# Supplementary Note: Sequence edits in a helical minibinder against a bacterial DUF3047 domain-containing protein

The target is a DUF3047 domain-containing protein from Bacteria, possibly one domain of a longer chain. The binder is an 89-residue minibinder. Structures and binding effects alike are computed here; none has been measured in the laboratory.

Target sequence: MPLARWSTDSAEIVERIAFRLRAEAPANSRLLLWARHGRSVLLHLTSLRVSIRNGWLLANLLVETEPTGRRLLQFVLYLGDDGDSDGTRAGATIHTDSREGGQLVQLWGEDLQRAVWDGVLDIVEGSLHLAESRHRGLPLSLLGFSCSGNQLHVDIQAGEGA

Starting binder sequence: MEEEEKRGRRRRKFMKEFLLDRLESLIEFVSDLSDEDDEEKKEEKEAIIESLESIYDELKKLNASPEDFEKIDETLEDFIKEIEELLNR

Here is the predicted structure of the unmutated complex.
Amino acid sequence: MPLARWSTDSAEIVERIAFRLRAEAPANSRLLLWARHGRSVLLHLTSLRVSIRNGWLLANLLVETEPTGRRLLQFVLYLGDDGDSDGTRAGATIHTDSREGGQLVQLWGEDLQRAVWDGVLDIVEGSLHLAESRHRGLPLSLLGFSCSGNQLHVDIQAGEGA
Amino acid sequence: MEEEEKRGRRRRKFMKEFLLDRLESLIEFVSDLSDEDDEEKKEEKEAIIESLESIYDELKKLNASPEDFEKIDETLEDFIKEIEELLNR
Repeated sequence: MPLARWSTDSAEIVERIAFRLRAEAPANSRLLLWARHGRSVLLHLTSLRVSIRNGWLLANLLVETEPTGRRLLQFVLYLGDDGDSDGTRAGATIHTDSREGGQLVQLWGEDLQRAVWDGVLDIVEGSLHLAESRHRGLPLSLLGFSCSGNQLHVDIQAGEGA
Repeated sequence: MEEEEKRGRRRRKFMKEFLLDRLESLIEFVSDLSDEDDEEKKEEKEAIIESLESIYDELKKLNASPEDFEKIDETLEDFIKEIEELLNR
């Protein structure tokens, strides 16, 4: 049984993902332009939308390159349902069905998936920090995290300092 | 053993609900797109939404086999192409 449950909505998740995506861009860019090896991709952060469902989180983002134009990437993060709060099985996939979208995913997909996933993990880590401040002196650990009721849930338990 | 059985049941539940949720998220996404006084773009946006809603309604009613889910997923990817064409006009 968890000592505490912390829950958040899609607005905070969007904010954290956007922060991570911006952190990967060159520091001096007002445009969210990712560049490597002579190639670049523009990220349309105002298009970022997050939908929270039972067991997964869906994120939609427009990305753009000169040769491909604007492409819709849908990130799917499986976080577990009611009977399965094992966040270690979480995965991310990107859905696109165009040849141009596939080329984008080949070049940028791992970095994009990492930024999206890290945005979610920032919330998990923040929830643990909040619990530590409220239960001073008690060792705490992550029990798990999951999606339901249009919220991301982080469950925290006593003990287990590893 | 038990882990594989539990994983199989989750996968079947995930596949059915997953497609419905993907459709809902795309309908919401297209609905939020700006048409900025472009009547042609507005009409195309509305046509895409109507098509996605029709697929959603059909899938929701369907007592479908796993093979039916694969057909719907392929159709959905075609509509993603249509959305991308709208975005690049």

In the starting model, two binder helices, helix 1 and helix 3, lie on a target surface built mostly of strands. That surface mixes greasy side chains (W56, L58, L62, L72, V76, Y78) with basic ones (R49, R53, R70, R71), and the acidic D97 sits in a loop at its edge.

Binder helix 1 supplies most of the contacts. F14 and F18 lie against target W56, and F29 reaches S47, N60, L62 and L72. Between them, the binder acids D21, E24 and E28 form salt bridges with target R53, while D32 pairs with R49. On helix 3, binder E84 pairs with target R71, L87 touches L62 and R70, and N88 sits against G69 and R70. Binder E77, D78 and E84 also place negative charge near target D97.

Each mutant below is compared with the baseline, meaning the best design up to that point.

## Mutant 1: F29R

The edit replaces a phenylalanine in the middle of the helix 1 interface. In the baseline, F29 rests on target S47, N60, L62 and L72.

When F29R is introduced into the baseline, predicted binding to the target is severely weakened, and F29 is kept. The model gives no reliable placement for R29, so its contacts cannot be read. A likely reason is that a charged side chain is a poor replacement for an aromatic one beside L62 and L72.

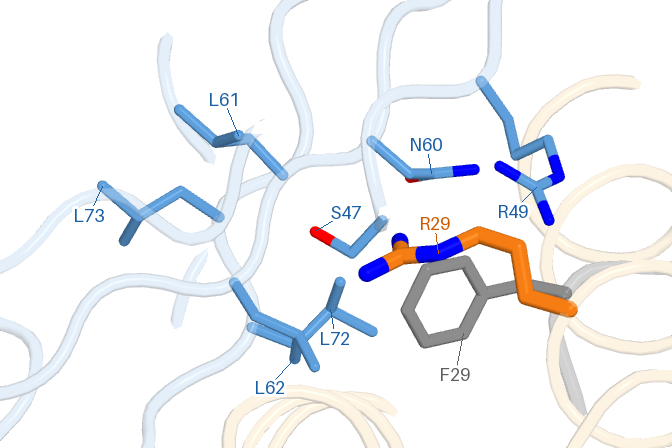
Close-up of F29R, laid onto the earlier design's pose, with the old side chain gray, the new one orange and target residues including S47, N60, L62 and L72 blue. These views use one predicted model apiece and draw its polar contacts as dashes; the text follows the consensus of the predictions, so the two can differ.

## Mutant 2: F29V

The same position now receives valine, which is uncharged and greasy but much smaller. The residue it replaces is still F29, against S47, N60, L62 and L72.

Predicted affinity for the F29V variant goes down, again by a large margin, and the baseline stands. No dependable pose emerges for V29 either. Since valine is hydrophobic, lost size is the more probable problem: it may be too small to cover the area that phenylalanine fills.

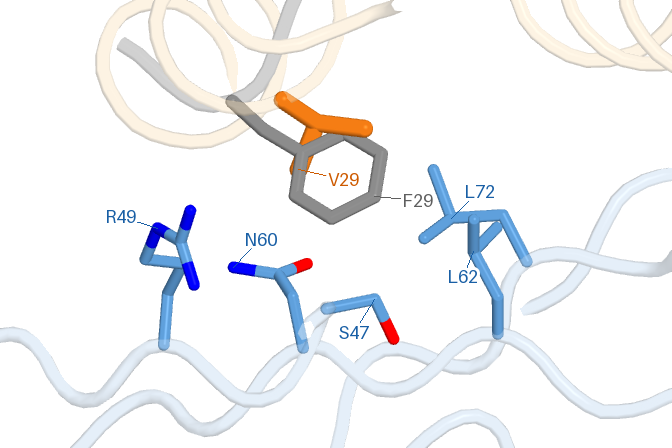
Close-up of F29V with target residues S47, R49, N60, L62 and L72.

## Mutant 3: F18H/S25R

Two helix 1 residues change together. F18 lies against target W56, V76 and H95, and S25 sits on L58.

Scoring F18H/S25R suggests far poorer predicted binding to the target, so neither edit is carried forward. Neither new side chain can be placed with confidence. Both edits put a more polar group beside greasy target residues, which may be the cause, but the pair does not show which one does the harm.

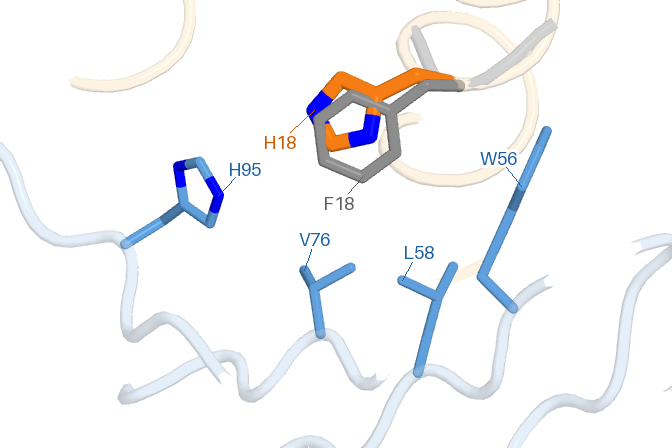
Close-up of F18H, laid onto the earlier design's pose, with target residues W56, L58, V76 and H95.

## Mutant 4: L87F

This edit moves to helix 3, near the end of the binder, where L87 touches target L62 and R70.

After L87F, the binder is predicted to bind tighter, and F87 joins the baseline. F87 rests on L62 and L72 in the model. The larger aromatic ring probably offers more surface to these leucines. Elsewhere the contacts are mixed: binder S25 gains H-bonds to S51 and N60, while the D32 salt bridge with R49 disappears.

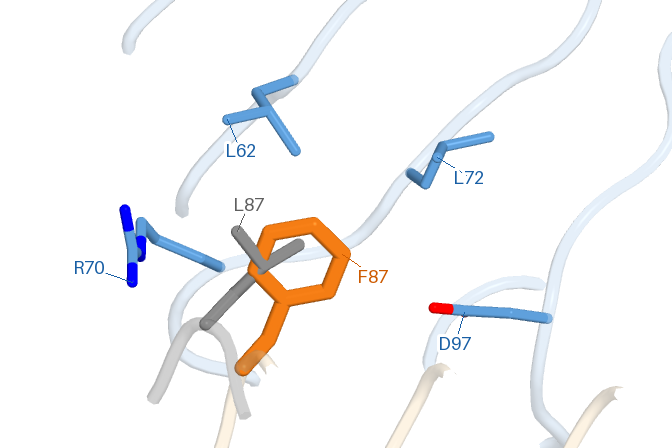
Close-up of L87F with target residues L62, R70, L72 and D97.

## Mutant 5: F14Y

F14 is near the start of the helix 1 interface, and in the current baseline it lies against target W56. The edit adds a hydroxyl group to the ring.

Where F14Y is made, this binder's predicted affinity is preserved, and the baseline keeps F14. Y14 has only slight contact with W56. Binder E28 gains an H-bond to S51, while R22 loses its backbone H-bond to Q74. Tyrosine is still aromatic and close to phenylalanine in size, which may explain why so little changes.

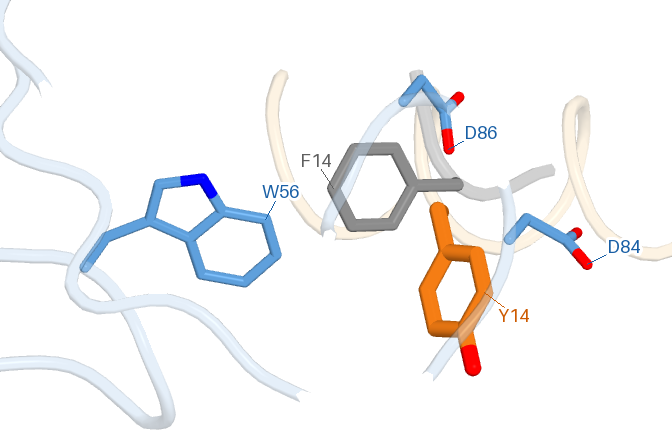
Close-up of F14Y with target residues W56, D84 and D86.

## Mutant 6: F14R

The same phenylalanine, still against W56, is now exchanged for a long, positively charged side chain.

When F14R is introduced into the baseline, predicted binding to the target is improved, and R14 is carried forward. R14 forms a salt bridge with target D81 in the model. This attraction between opposite charges plausibly makes up for the lost ring. The one loss elsewhere is contact between binder L33 and target S47.

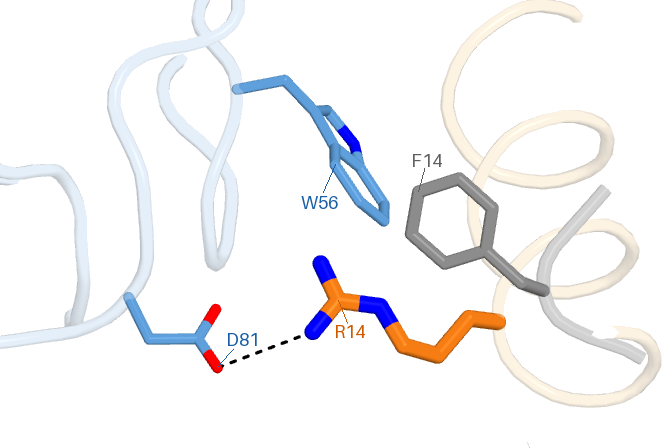
Close-up of F14R with target residues W56 and D81.

## Mutant 7: R22T

R22, on helix 1, is well connected. Its backbone H-bonds to target Q74, it makes further H-bonds to Q74 and H95, and it lies against Q74, V76 and H95.

Predicted affinity for the R22T variant goes down, and R22 remains. T22 has only faint contact with L58 and Q74. Threonine is shorter and uncharged, so it probably cannot replace what arginine reaches. New contacts from binder S25, E28 and D32 evidently do not compensate in the prediction.

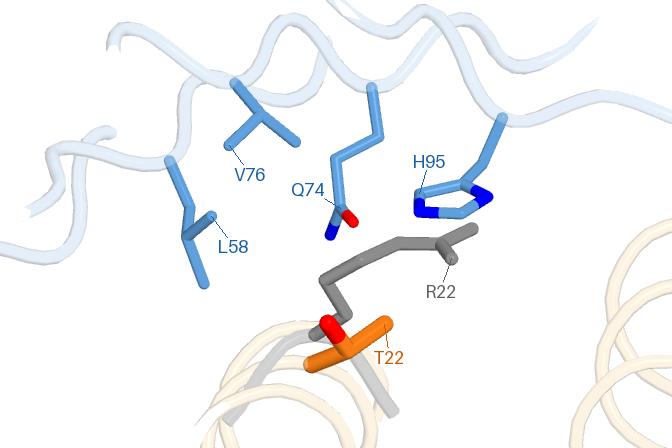
Close-up of R22T with target residues L58, Q74, V76 and H95.

## Mutant 8: F18L

F18 now touches target W56, V76 and Y78. The edit trades its ring for a smaller side chain that is still greasy.

Scoring F18L suggests better predicted binding to the target, and L18 enters the baseline. L18 keeps W56 and V76 but gives up Y78. Its own contacts therefore do not explain the gain. Binder E28 does pick up an H-bond to S51, and D32 a salt bridge with R49, so a small shift in how the helix sits may be responsible.

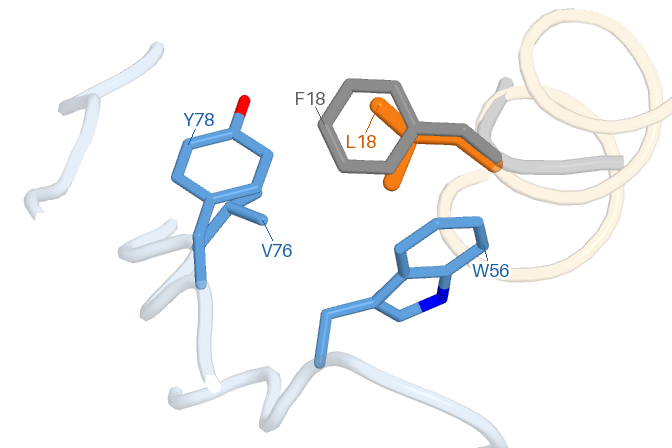
Close-up of F18L with target residues W56, V76 and Y78.

## Mutant 9: R14D/S25L

Two helix 1 positions change together. In the current baseline, the R14 side chain H-bonds to the backbone of target N54 and lies along W56. S25 sits on L58 and H-bonds to N60, partly through its own backbone.

After R14D/S25L, the binder is predicted to bind more loosely, and both original residues stay. D14 hardly meets W56. L25 touches more residues (S51, L58, A59 and N60) but loses the H-bonds to N60, and binder E28 loses its H-bond to S51 and its salt bridge with R53. The lost polar contacts may outweigh the added greasy ones, though the two edits cannot be separated.

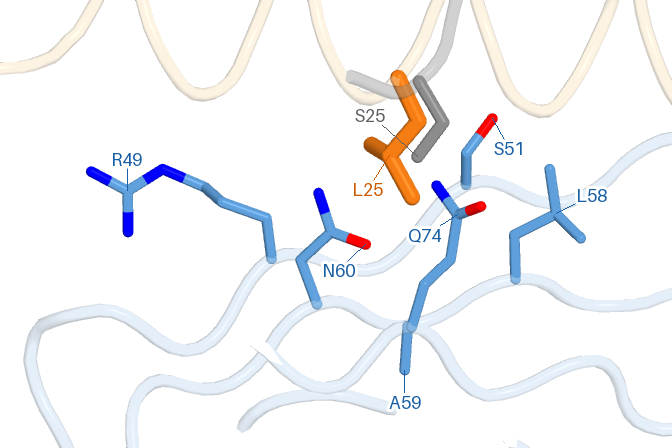
Close-up of S25L with target residues R49, S51, L58, A59, N60 and Q74.

## Mutant 10: E28K/F87K

One lysine goes into each binding helix. E28 H-bonds to target S51 and forms a salt bridge with R53, while the backbone of F87 H-bonds to R70.

Where E28K/F87K is made, this binder's predicted affinity falls steeply, and the baseline is retained. Neither lysine has a trustworthy position in the model. Both edits bring positive charge close to target arginines, so repulsion is a reasonable suspect, but the share of each edit is unknown.

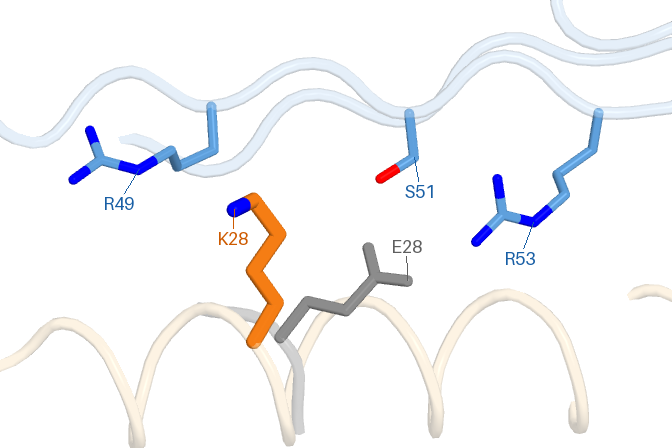
Close-up of E28K, laid onto the earlier design's pose, with target residues R49, S51 and R53.

## Mutant 11: F29W

Position 29 returns, this time with a larger aromatic residue. F29 lies against target S47, R49, N60, L62 and L72.

When F29W is introduced into the baseline, predicted binding to the target is left essentially unchanged, and F29 stays. W29 touches the same five residues and adds an H-bond to the backbone of S47, while binder E28 loses its H-bond to S51. The site probably accepts tryptophan because it too is large and aromatic.

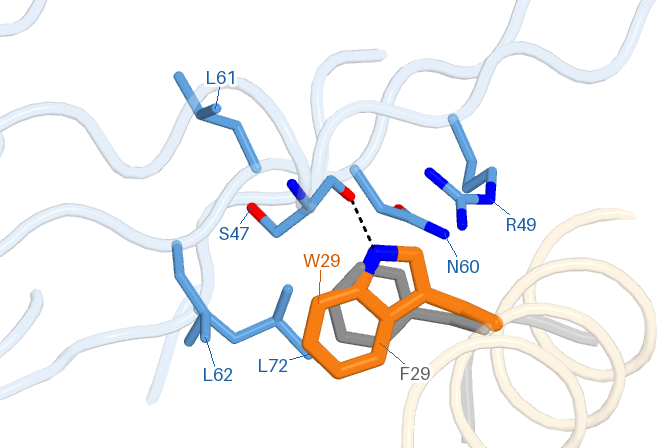
Close-up of F29W with target residues S47, R49, N60, L61, L62 and L72.

## Mutant 12: S25T

S25 sits on target L58 and H-bonds to N60, partly through its backbone. Threonine keeps the hydroxyl and adds a methyl group.

Predicted affinity for the S25T variant stays about the same, and the baseline keeps serine. T25 still meets L58 and keeps the backbone H-bond to N60, with another H-bond now going to Q74. The similarity of the two small, hydroxyl-bearing residues likely accounts for the result.

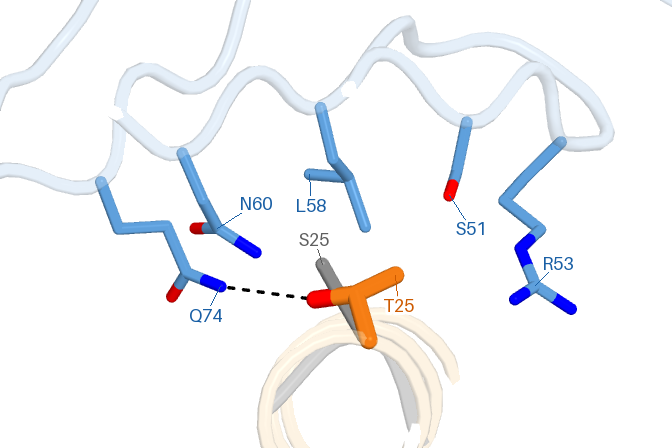
Close-up of S25T with target residues S51, R53, L58, N60 and Q74.

## Mutant 13: E17Q/L33V

E17, on helix 1, lies against target W56. L33, in the loop that follows, has only marginal contact with R49.

Scoring E17Q/L33V suggests essentially unchanged predicted binding to the target, so neither edit is adopted. Q17 still rests on W56, and V33 touches S47 and R49. E17 has no salt bridge to lose, which may be why removing its charge costs little, although opposing effects from the two edits could also cancel.

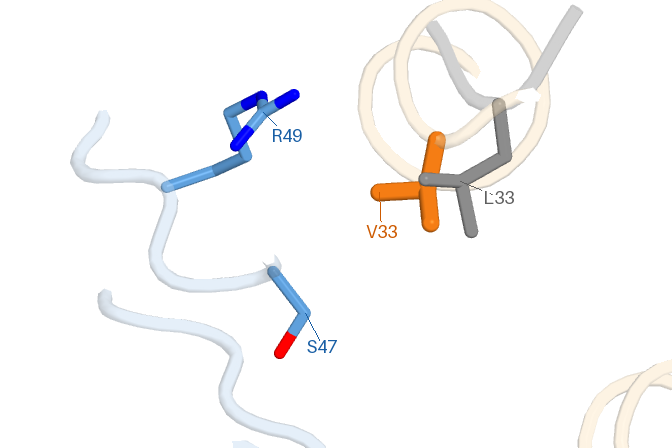
Close-up of L33V with target residues S47 and R49.

## Mutant 14: L26A/F29K

Both edits shorten or replace greasy side chains on helix 1. L26 has light contact with target N60, L72 and Q74, and F29 covers S47, R49, N60, L62 and L72.

After L26A/F29K, the binder is predicted to bind far more loosely, and the baseline is unchanged. The model settles on no reliable pose for either residue. Loss of greasy surface near L62 and L72 is the probable cause. The earlier failures at position 29 make F29K a strong suspect, but this pair does not isolate it.

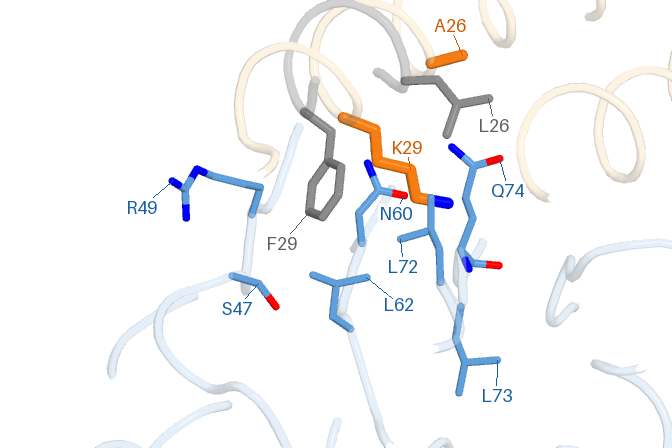
Close-up of F29K and L26A, laid onto the earlier design's pose, with target residues S47, R49, N60, L62, L72, L73 and Q74.

## Mutant 15: E24A/E84S

Each edit removes an acid. E24, on helix 1, forms a salt bridge with target R53. E84, on helix 3, pairs with R71, H-bonds to the backbone of L72 and sits near the like-charged D97.

Where E24A/E84S is made, this binder's predicted affinity climbs, and both edits are carried forward. A24 has little contact with R53. S84 keeps its place against R71 and its H-bond to the backbone of L72, while neighboring binder E85 takes up a salt bridge with R71. Relief of repulsion near D97 may contribute, but the pair leaves the credit undivided.

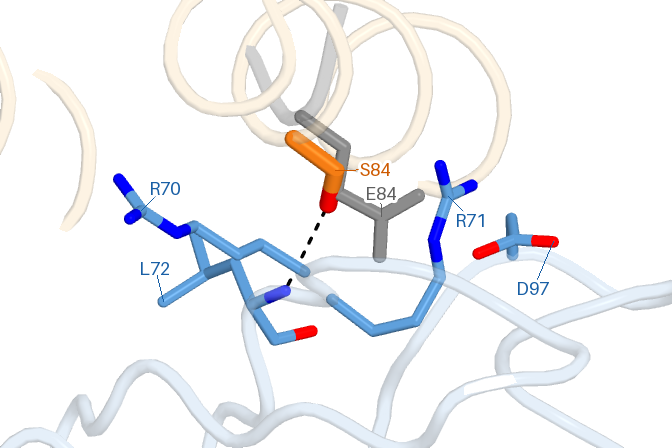
Close-up of E84S with target residues R70, R71, L72 and D97.

## The final design

The last mutant is the best overall. It carries F14R, F18L, E24A, E84S and L87F, and is predicted to bind far better than the starting design.

Final binder sequence: MEEEEKRGRRRRKRMKELLLDRLASLIEFVSDLSDEDDEEKKEEKEAIIESLESIYDELKKLNASPEDFEKIDETLEDFIKEISELFNR

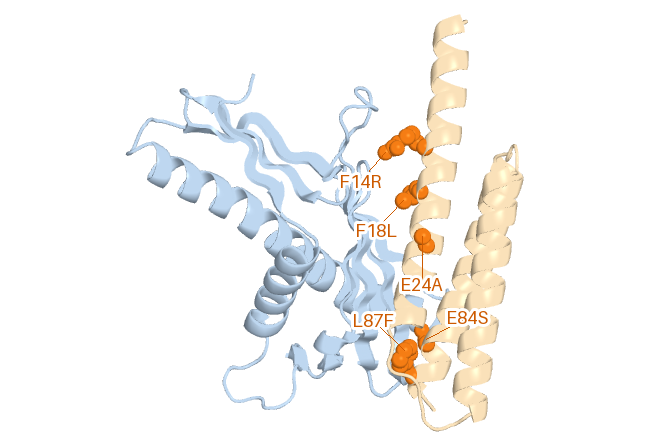
The whole final complex, with the target pale blue, the binder pale orange and the side chains that differ from the start shown as orange spheres.

## What this target wants from a binder

The predictions favor a large aromatic residue at binder position 29, over target L62 and L72. Phenylalanine and tryptophan serve about equally, valine and arginine fail badly, and lysine fails in a pair. Position 87 favors phenylalanine over leucine. Position 18 favors leucine over phenylalanine, so greasy is good there but bigger is not better.

Position 14, near W56 and the target's acidic D81, favors arginine over phenylalanine or tyrosine; aspartate does worse, though only as part of a pair. Arginine at 22 is worth keeping for its contacts with Q74, V76 and H95. Position 25 accepts serine or threonine, while leucine and arginine appear only in losing pairs.

Acids suit the surface around R49 and R53, where D21, E28 and D32 remain paired in the final model. They need not fill every position: the version lacking E24 and E84 is predicted to be better, though the two were removed together. What to avoid is a small or charged residue at 29 and, more tentatively, added positive charge facing the target's arginines or surplus negative charge near D97.